Researcher: The target is a DUF6310 domain-containing protein from Archangiaceae, possibly just one domain of it, and the binder is a 66-residue minibinder.

Target sequence: MEPHDRRPECTPRRVPPKGGHPFHNKCADAIPGNAFRGANALVNGKAFDALQPATRRLWEVKTTAIETYNPFVQQMELAQQVEEGLRERELAAACGYDFAIGVRTEVHKKMLEEAEPRLTVVLMPWCK

Starting binder sequence: LKKWLRVALRVLGEVIEEARRKGDDNLKNQAKNFLSRLKNAKTDKEARKIMKEAFKFVKRVYKGDD

Backbone model:
């Protein structure tokens, strides 16, 4: 393990899902290999929606139907998701974790990837 | 941060123009207030807080826009 993994903030801690809508939490809990079902994984001061220990991947789940929004709302939501995603990616990477944003639709995935190619965006077919 | 701020300023500008065309002074003044607060923000933390509030405002303006 790399030296940064020994820091207390890098040890994943189980915390309650913050403000989680039942559908959002259902989709996060169904991530294959998620060790934090029913909870969030607190790492580096951020409560991530899921943790896959086998791949060392932290997840943020987005269940918003962003592609159906008014264009101005869509632009602001997309910009916010990119900014938050990059910040979360950096927090995860500082503790030696990979990071992925889970989305429900291919359109949403493409929107995020085109806006910011550095983000890992994964389609969640189980999130129905 | 700077890209998100630029988007927010652009969208708020569009809200102001739409409000002006409709003669909706209340909507125009609310959008101008967010614009002014964003332009005068002293720190990235302050700007982020204002942008989150502005986003909630923009969602209310376009709620039911179908």
């Amino acid at each position: 393990m790399e030296p940064h993994d020994r820091r207390p903030e890098c040890t994943p801690r189980r915390v309650p899902p913050k403000g989680g809508h039942p559908f959002h939490n259902k989709c996060a809990d169904a991530i294959p290999g998620n060790a934090f079902r029913g909870a969030n994984a607190l790492v580096n001061g951020k409560a991530f929606d899921a943790l896959q220990p086998a791949t060392r991947r932290l997840w943020e789940v987005k269940t918003t139907a962003i592609e159906t929004y008014n264009p101005f709302v869509q632009q602001m939501e997309l910009a916010q998701q990119v900014e938050e995603g990059l910040r979360e990616r950096e927090l995860a990477a500082a503790c030696g974790y990979d990071f992925a944003i889970g989305v429900r639709t291919e359109v949403h995935k493409k929107m995020l990837e085109e806006a910011e190619p550095r983000l890992t965006v994964v389609l969640m077919p189980w999130c129905k | 941060l700077k890209k998100w701020l630029r988007v927010a300023l652009r969208v708020l500008g569009e809200v102001i123009e739409e409000a002006r065309r409709k003669g909706d002074d209340n909507l125009k003044n609310q959008a101008k207030n967010f614009l002014s607060r964003l332009k005068n923000a002293k720190t990235d933390k302050e700007a982020r807080k204002i942008m989150k509030e502005a986003f909630k405002f923009v969602k209310r303006v376009y709620k039911g826009d179908d």

Where does the binder sit?

Modeller: Mainly on a helical stretch of the target, running from the nonpolar F72, V73 and M76 toward the charged E83, E84 and R87. The binder faces it with helices 1 and 3. All structures and binding outcomes here are computed, not measured. Each round is compared with the reference, meaning the best design so far.

Researcher: Round 1 is V11L+E14Y in helix 1, where V11 rests on the target's F72 and M76, and E14 on F72. Is this variant a stronger or weaker binder than the start?

Modeller: Weaker, by prediction, so the start remains the reference. No reliable bound arrangement emerges. The larger side chains may crowd the target's F72, but neither edit can be blamed alone.

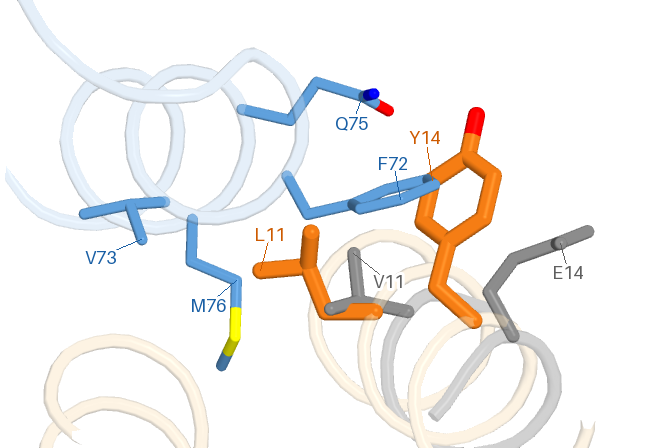
V11L+E14Y is laid onto the earlier design's pose, with old side chains gray, new ones orange and target residues F72, V73, Q75 and M76 blue. Here and below, any dashes link polar atoms that lie close in one sampled model; the discussion ignores those that don't recur across predictions.

Researcher: In helix 3, Y62 lies against the target's N70, F72 and V73. What happens to binding when the binder carries Y62M?

Modeller: Predicted binding deteriorates, and the edit is dropped. The variant's placement is uncertain, but a flexible methionine may be a poor substitute for a broad, flat ring.

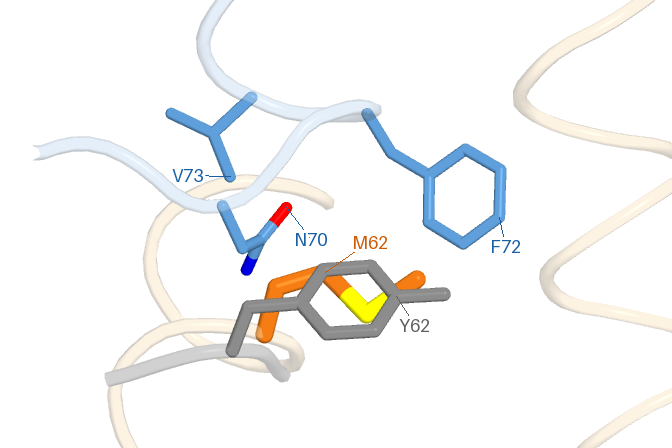
Y62M is shown with target residues N70, F72 and V73.

Researcher: F55, also in helix 3, touches the target's M76, E77 and Q80. How would you describe the impact of F55M?

Modeller: Most likely negligible, as modelled, so F55 stays. Methionine keeps M76 and E77 but loses Q80, while the binder's K59 gains a salt bridge to E77. These changes may offset each other.

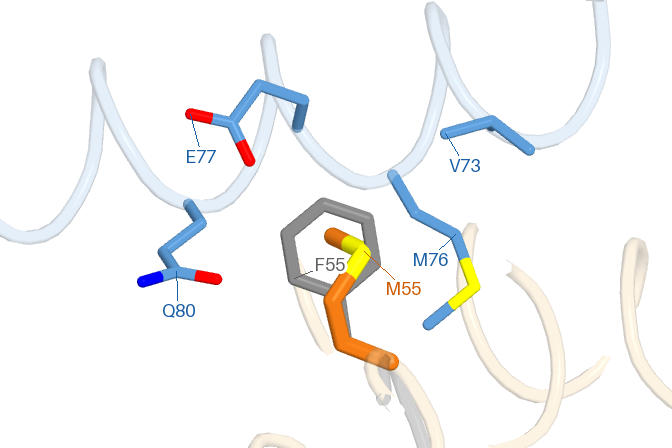
F55M is shown with target residues V73, M76, E77 and Q80.

Researcher: Round 4 replaces the same phenylalanine with leucine. Is F55L stronger or weaker than the reference?

Modeller: It is predicted to be stronger, and it becomes the reference. Leucine holds the target's M76, E77 and Q80, and the binder's K59 again bridges to E77, although its R48 stops packing against the target's E83. Leucine plausibly leaves room for the salt bridge while keeping the coverage that methionine loses.

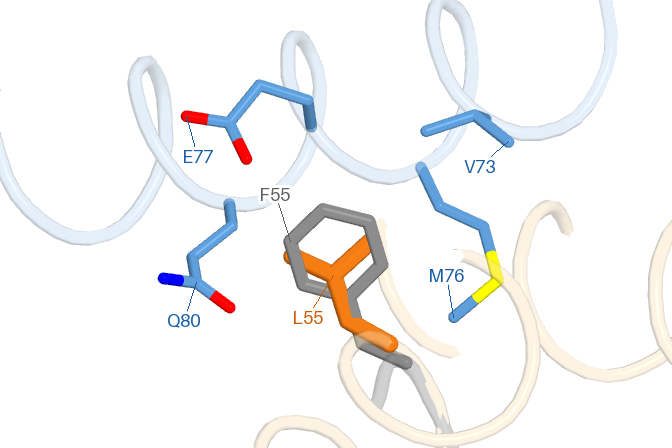
F55L is shown with target residues V73, M76, E77 and Q80.

Researcher: Back in helix 1, V11 sits on the target's F72 and M76. What happens with V11M?

Modeller: Binding is expected to deteriorate sharply, so valine stays. There is no dependable pose to inspect. My inference is that a long side chain does not fit where the helices come together.

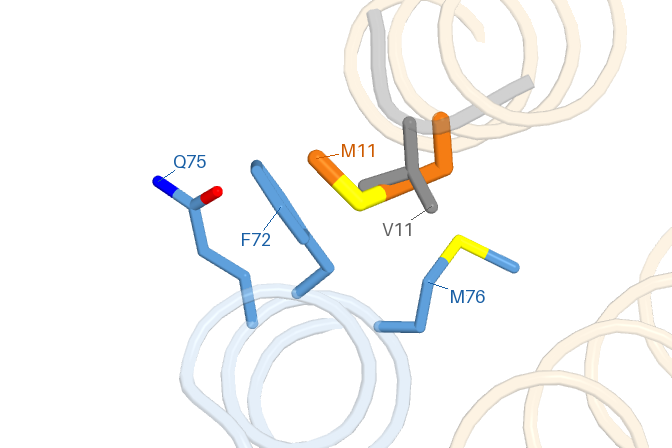
V11M is shown with target residues F72, Q75 and M76.

Researcher: Y62L replaces the ring lying on the target's N70, F72 and V73 with a branched side chain. What is its impact?

Modeller: Negative in the predictions, and it is not kept. Leucine still reaches F72 and V73 but loses N70. Taken with Y62M, this suggests that being hydrophobic is not enough, and that the ring's shape or reach matters.

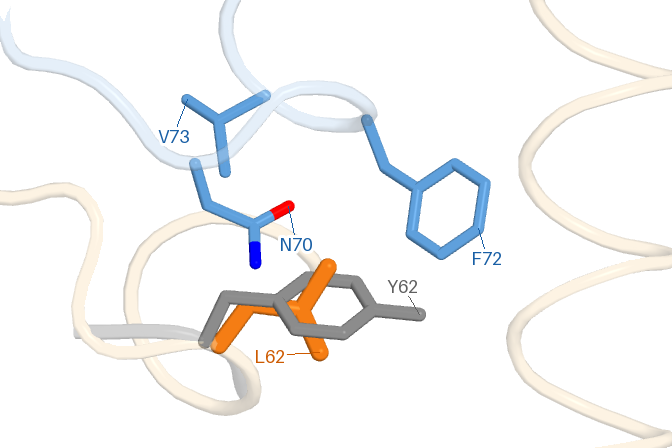
Y62L is shown with target residues N70, F72 and V73.

Researcher: Round 7 is W4F+Y62F. In helix 1, W4 covers the target's A79, Q80 and E83, while Y62 covers N70, F72 and V73. Stronger or weaker?

Modeller: Neither: it is computed to be about on par, and the reference stands. Both phenylalanines keep those contacts. The binder's L1 loses a backbone hydrogen bond to the target's E83, and its K52 comes near the similarly charged target R87. An aromatic ring may be the main requirement at both edited positions, though neither edit is seen alone.

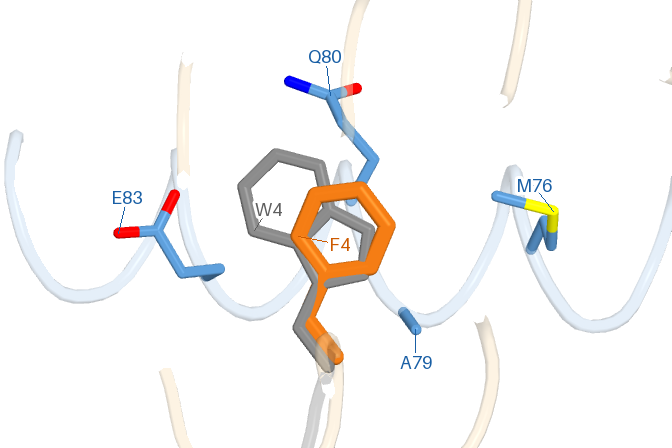
W4F is shown with target residues M76, A79, Q80 and E83.

Researcher: L1, in the binder's opening loop, touches the target's E83 and makes that backbone hydrogen bond. L55 lies on the target's M76, E77 and Q80. What happens with L1H+L55S?

Modeller: Modelled binding deteriorates greatly, and both edits are discarded. The binder has no convincing placement. A small, polar serine would plausibly leave the target's M76 poorly covered, but the histidine may contribute too.

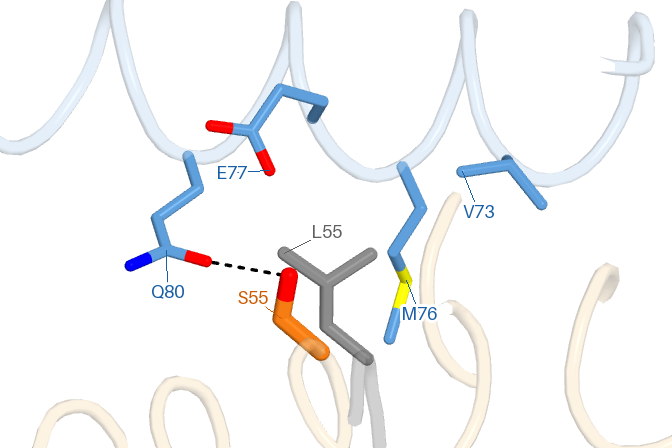
L55S is shown with target residues V73, M76, E77 and Q80.

Researcher: V58 in helix 3 contacts the target's V73 and M76. How would you describe the impact of V58L?

Modeller: Strongly positive, by prediction, so the reference now carries F55L+V58L. Leucine itself only grazes V73 and M76. The gains are in helix 1, where A8 meets the target's M76, V11 its Q75 and V15 its F72, while V7 loses M76. The leucine may adjust how the binder's helices sit together, seating helix 1 better.

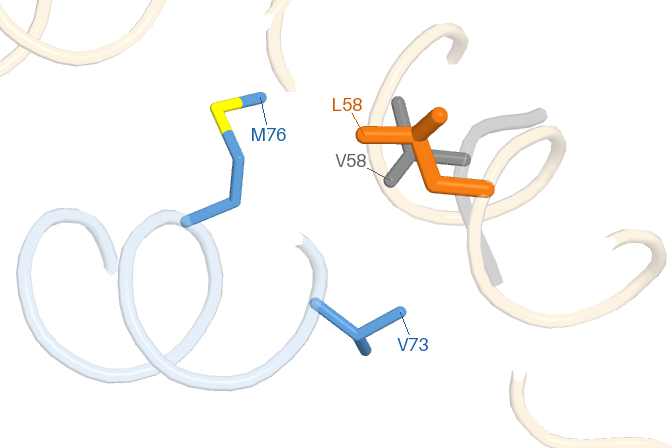
V58L is shown with target residues V73 and M76.

Researcher: Round 10 is K52R+L55F in helix 3. K52 just brushes the target's Q80 and E84, and L55 rests on M76, E77 and Q80. Is the variant stronger or weaker?

Modeller: Much weaker, as computed, and neither edit is kept. No trustworthy pose comes out. The restored ring could crowd the interface, but this pair cannot separate that from an effect of the arginine.

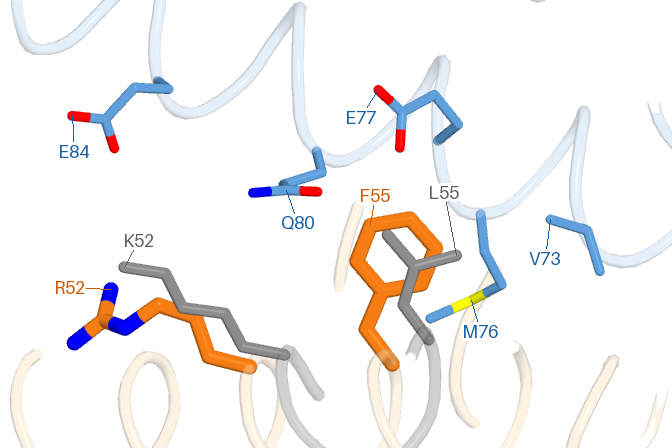
K52R+L55F is shown with target residues V73, M76, E77, Q80 and E84.

Researcher: The binder's L58 makes only light contact with the target's V73 and M76. What happens with L58I?

Modeller: Predicted binding deteriorates, so leucine stays. Isoleucine actually packs against the target's F72, V73 and M76, so direct contacts do not explain the loss. Like valine, it branches close to the backbone, which may suit this helical position less well.

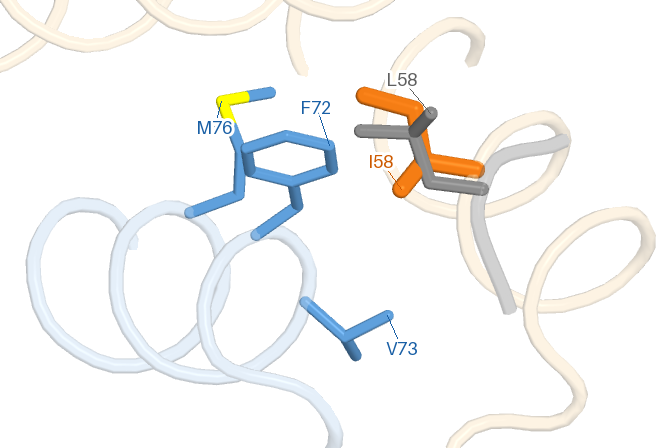
L58I is shown with target residues F72, V73 and M76.

Researcher: A8 in helix 1 sits against the target's M76. What is the impact of A8L?

Modeller: It is expected to be strongly negative, and alanine is retained. The variant cannot be placed with confidence. Alanine's methyl group probably fills the available space, so leucine would push the helix away.

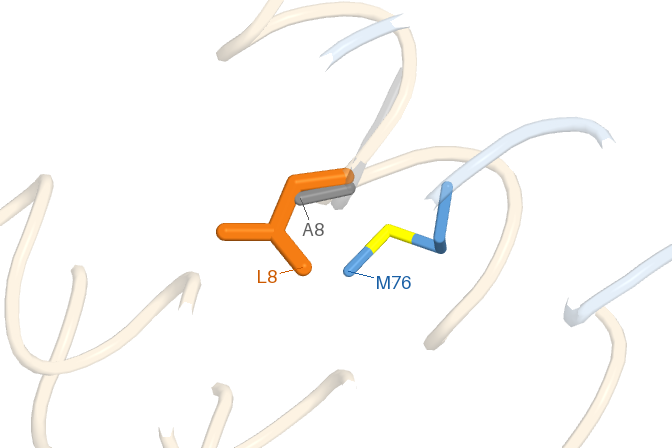
A8L is shown with target residue M76.

Researcher: Round 13 is L55F alone, replacing the leucine on the target's M76, E77 and Q80. Stronger or weaker than the reference?

Modeller: Much weaker in the predictions, so L55 stays. Phenylalanine keeps those contacts and adds the target's V73, but the salt bridge from the binder's K59 to E77 disappears. This edit is therefore enough for a large loss without K52R. The loss also looks larger than the gain in round 4, perhaps because the ring is harder to accommodate beside the binder's L58.

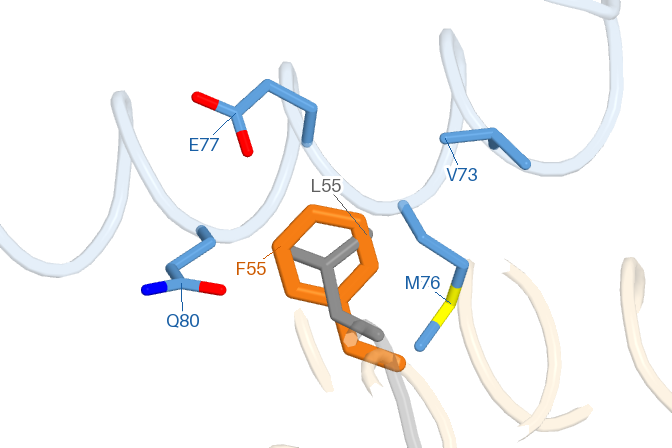
L55F is shown with target residues V73, M76, E77 and Q80.

Researcher: In the reference, K3 in helix 1 hardly reaches the target's A115, and K63, in the loop after helix 3, has no consistent target contact. What happens with K3Y+K63G?

Modeller: Binding is predicted to improve, and both edits join the reference. Y3 settles on the target's A79 and V82, while G63 skims its V73. The ring may extend the nonpolar interface, and glycine may let the loop turn more easily, but the credit cannot be divided.

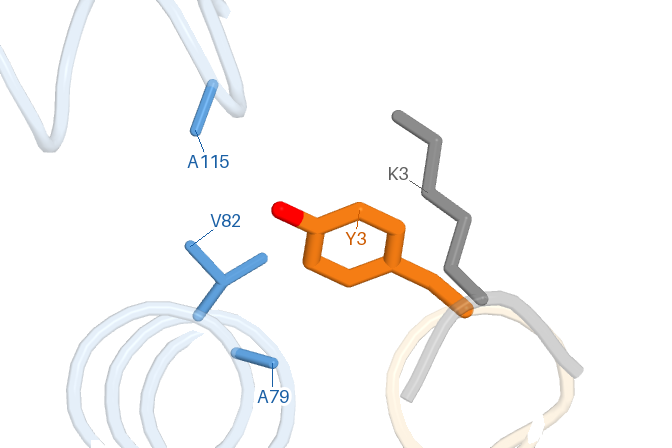
K3Y is shown with target residues A79, V82 and A115.

Researcher: The binder's V11 now touches the target's F72, Q75 and M76. How would you describe the impact of V11A?

Modeller: Negative, as modelled, so it is set aside. Alanine keeps Q75 and M76 but loses F72. The binder's E14 replaces its R10 in hydrogen bonding to Q75, and its D65 gains contact with the target's T64 and a hydrogen bond to the backbone of A65, apparently without compensating. With methionine also disfavored, as is leucine alongside E14Y, this spot seems sized for valine.

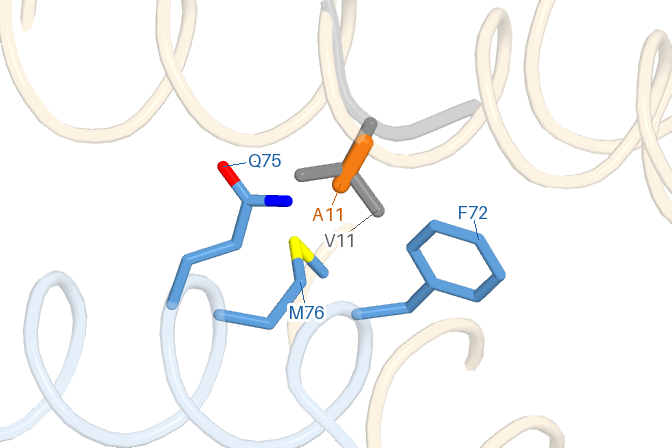
V11A is shown with target residues F72, Q75 and M76.

Researcher: A47 in helix 3 has no lasting contact with the target. Is A47K stronger or weaker?

Modeller: Neither: predicted binding is about on par, and the reference is unchanged. Lysine makes no steady contact either, so the position probably lies outside the interface.

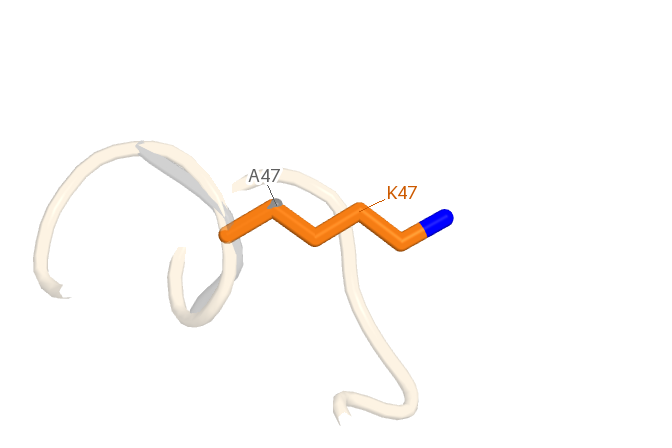
A47K is shown with no target residue close enough to be drawn.

Researcher: K59 in helix 3 leans on the target's V73 and forms the salt bridge with E77. What happens with K59Y?

Modeller: Computed binding stays about level, so K59 remains. Tyrosine touches the target's Y69 and V73 and hydrogen bonds to E77. The binder's M51 picks up the target's A79 and Q80, and its L58 packs against M76, while its W4 loses Q80. This looks like an even trade between two ways of engaging E77 and its surroundings.

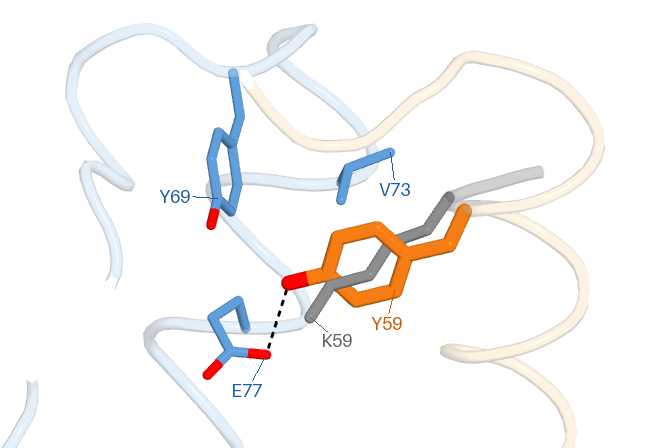
K59Y is shown with target residues Y69, V73 and E77.

Researcher: R48 in helix 3 forms a salt bridge with the target's E83 but also lies near its positive R87. What is the impact of R48A?

Modeller: Negligible, by prediction, and the edit is not adopted. Alanine has no stable contact with the target. Removing an attraction and a repulsion together may leave little net change.

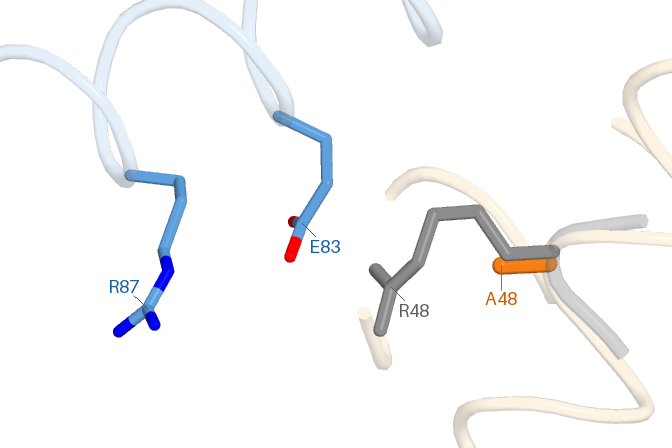
R48A is shown with target residues E83 and R87.

Researcher: Which design comes out best overall?

Modeller: The one carrying K3Y+F55L+V58L+K63G. It is predicted to bind far better than the start, with a confidently modelled interface.

Final binder sequence: LKYWLRVALRVLGEVIEEARRKGDDNLKNQAKNFLSRLKNAKTDKEARKIMKEALKFLKRVYGGDD

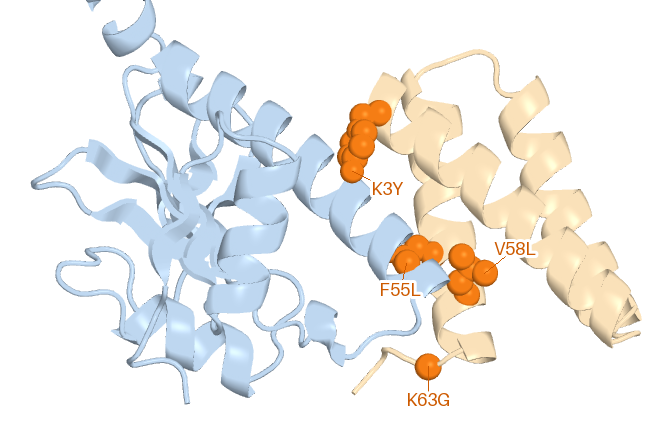
The whole final complex is shown with the target pale blue, the binder pale orange and the side chains that differ from the start as orange spheres.

Researcher: What does this target want from a binder?

Modeller: The predictions favor closely fitted nonpolar side chains around the target's F72, V73 and M76. On binder helix 1, that means a small A8 and a medium-sized V11, with E14 and V15 also meeting F72, and V7 and R10 engaging Q75. Aromatic rings at binder positions 3 and 4 cover the target's A79, Q80, V82 and E83, although Y3 is supported only together with G63.

On helix 3, they favor leucine at 55 and 58, a lysine or tyrosine at 59 to engage the target's E77, and an aromatic ring at 62 spanning its N70, F72 and V73. Binder positions 47 and 48 appear tolerant of the edits tried.

They disfavor bulk at 8, a longer or shorter side chain at 11, valine or isoleucine at 58, phenylalanine at 55, especially beside L58, and loss of the ring at 62. How a side chain lets both helices settle seems to matter more than how much of the target it touches itself.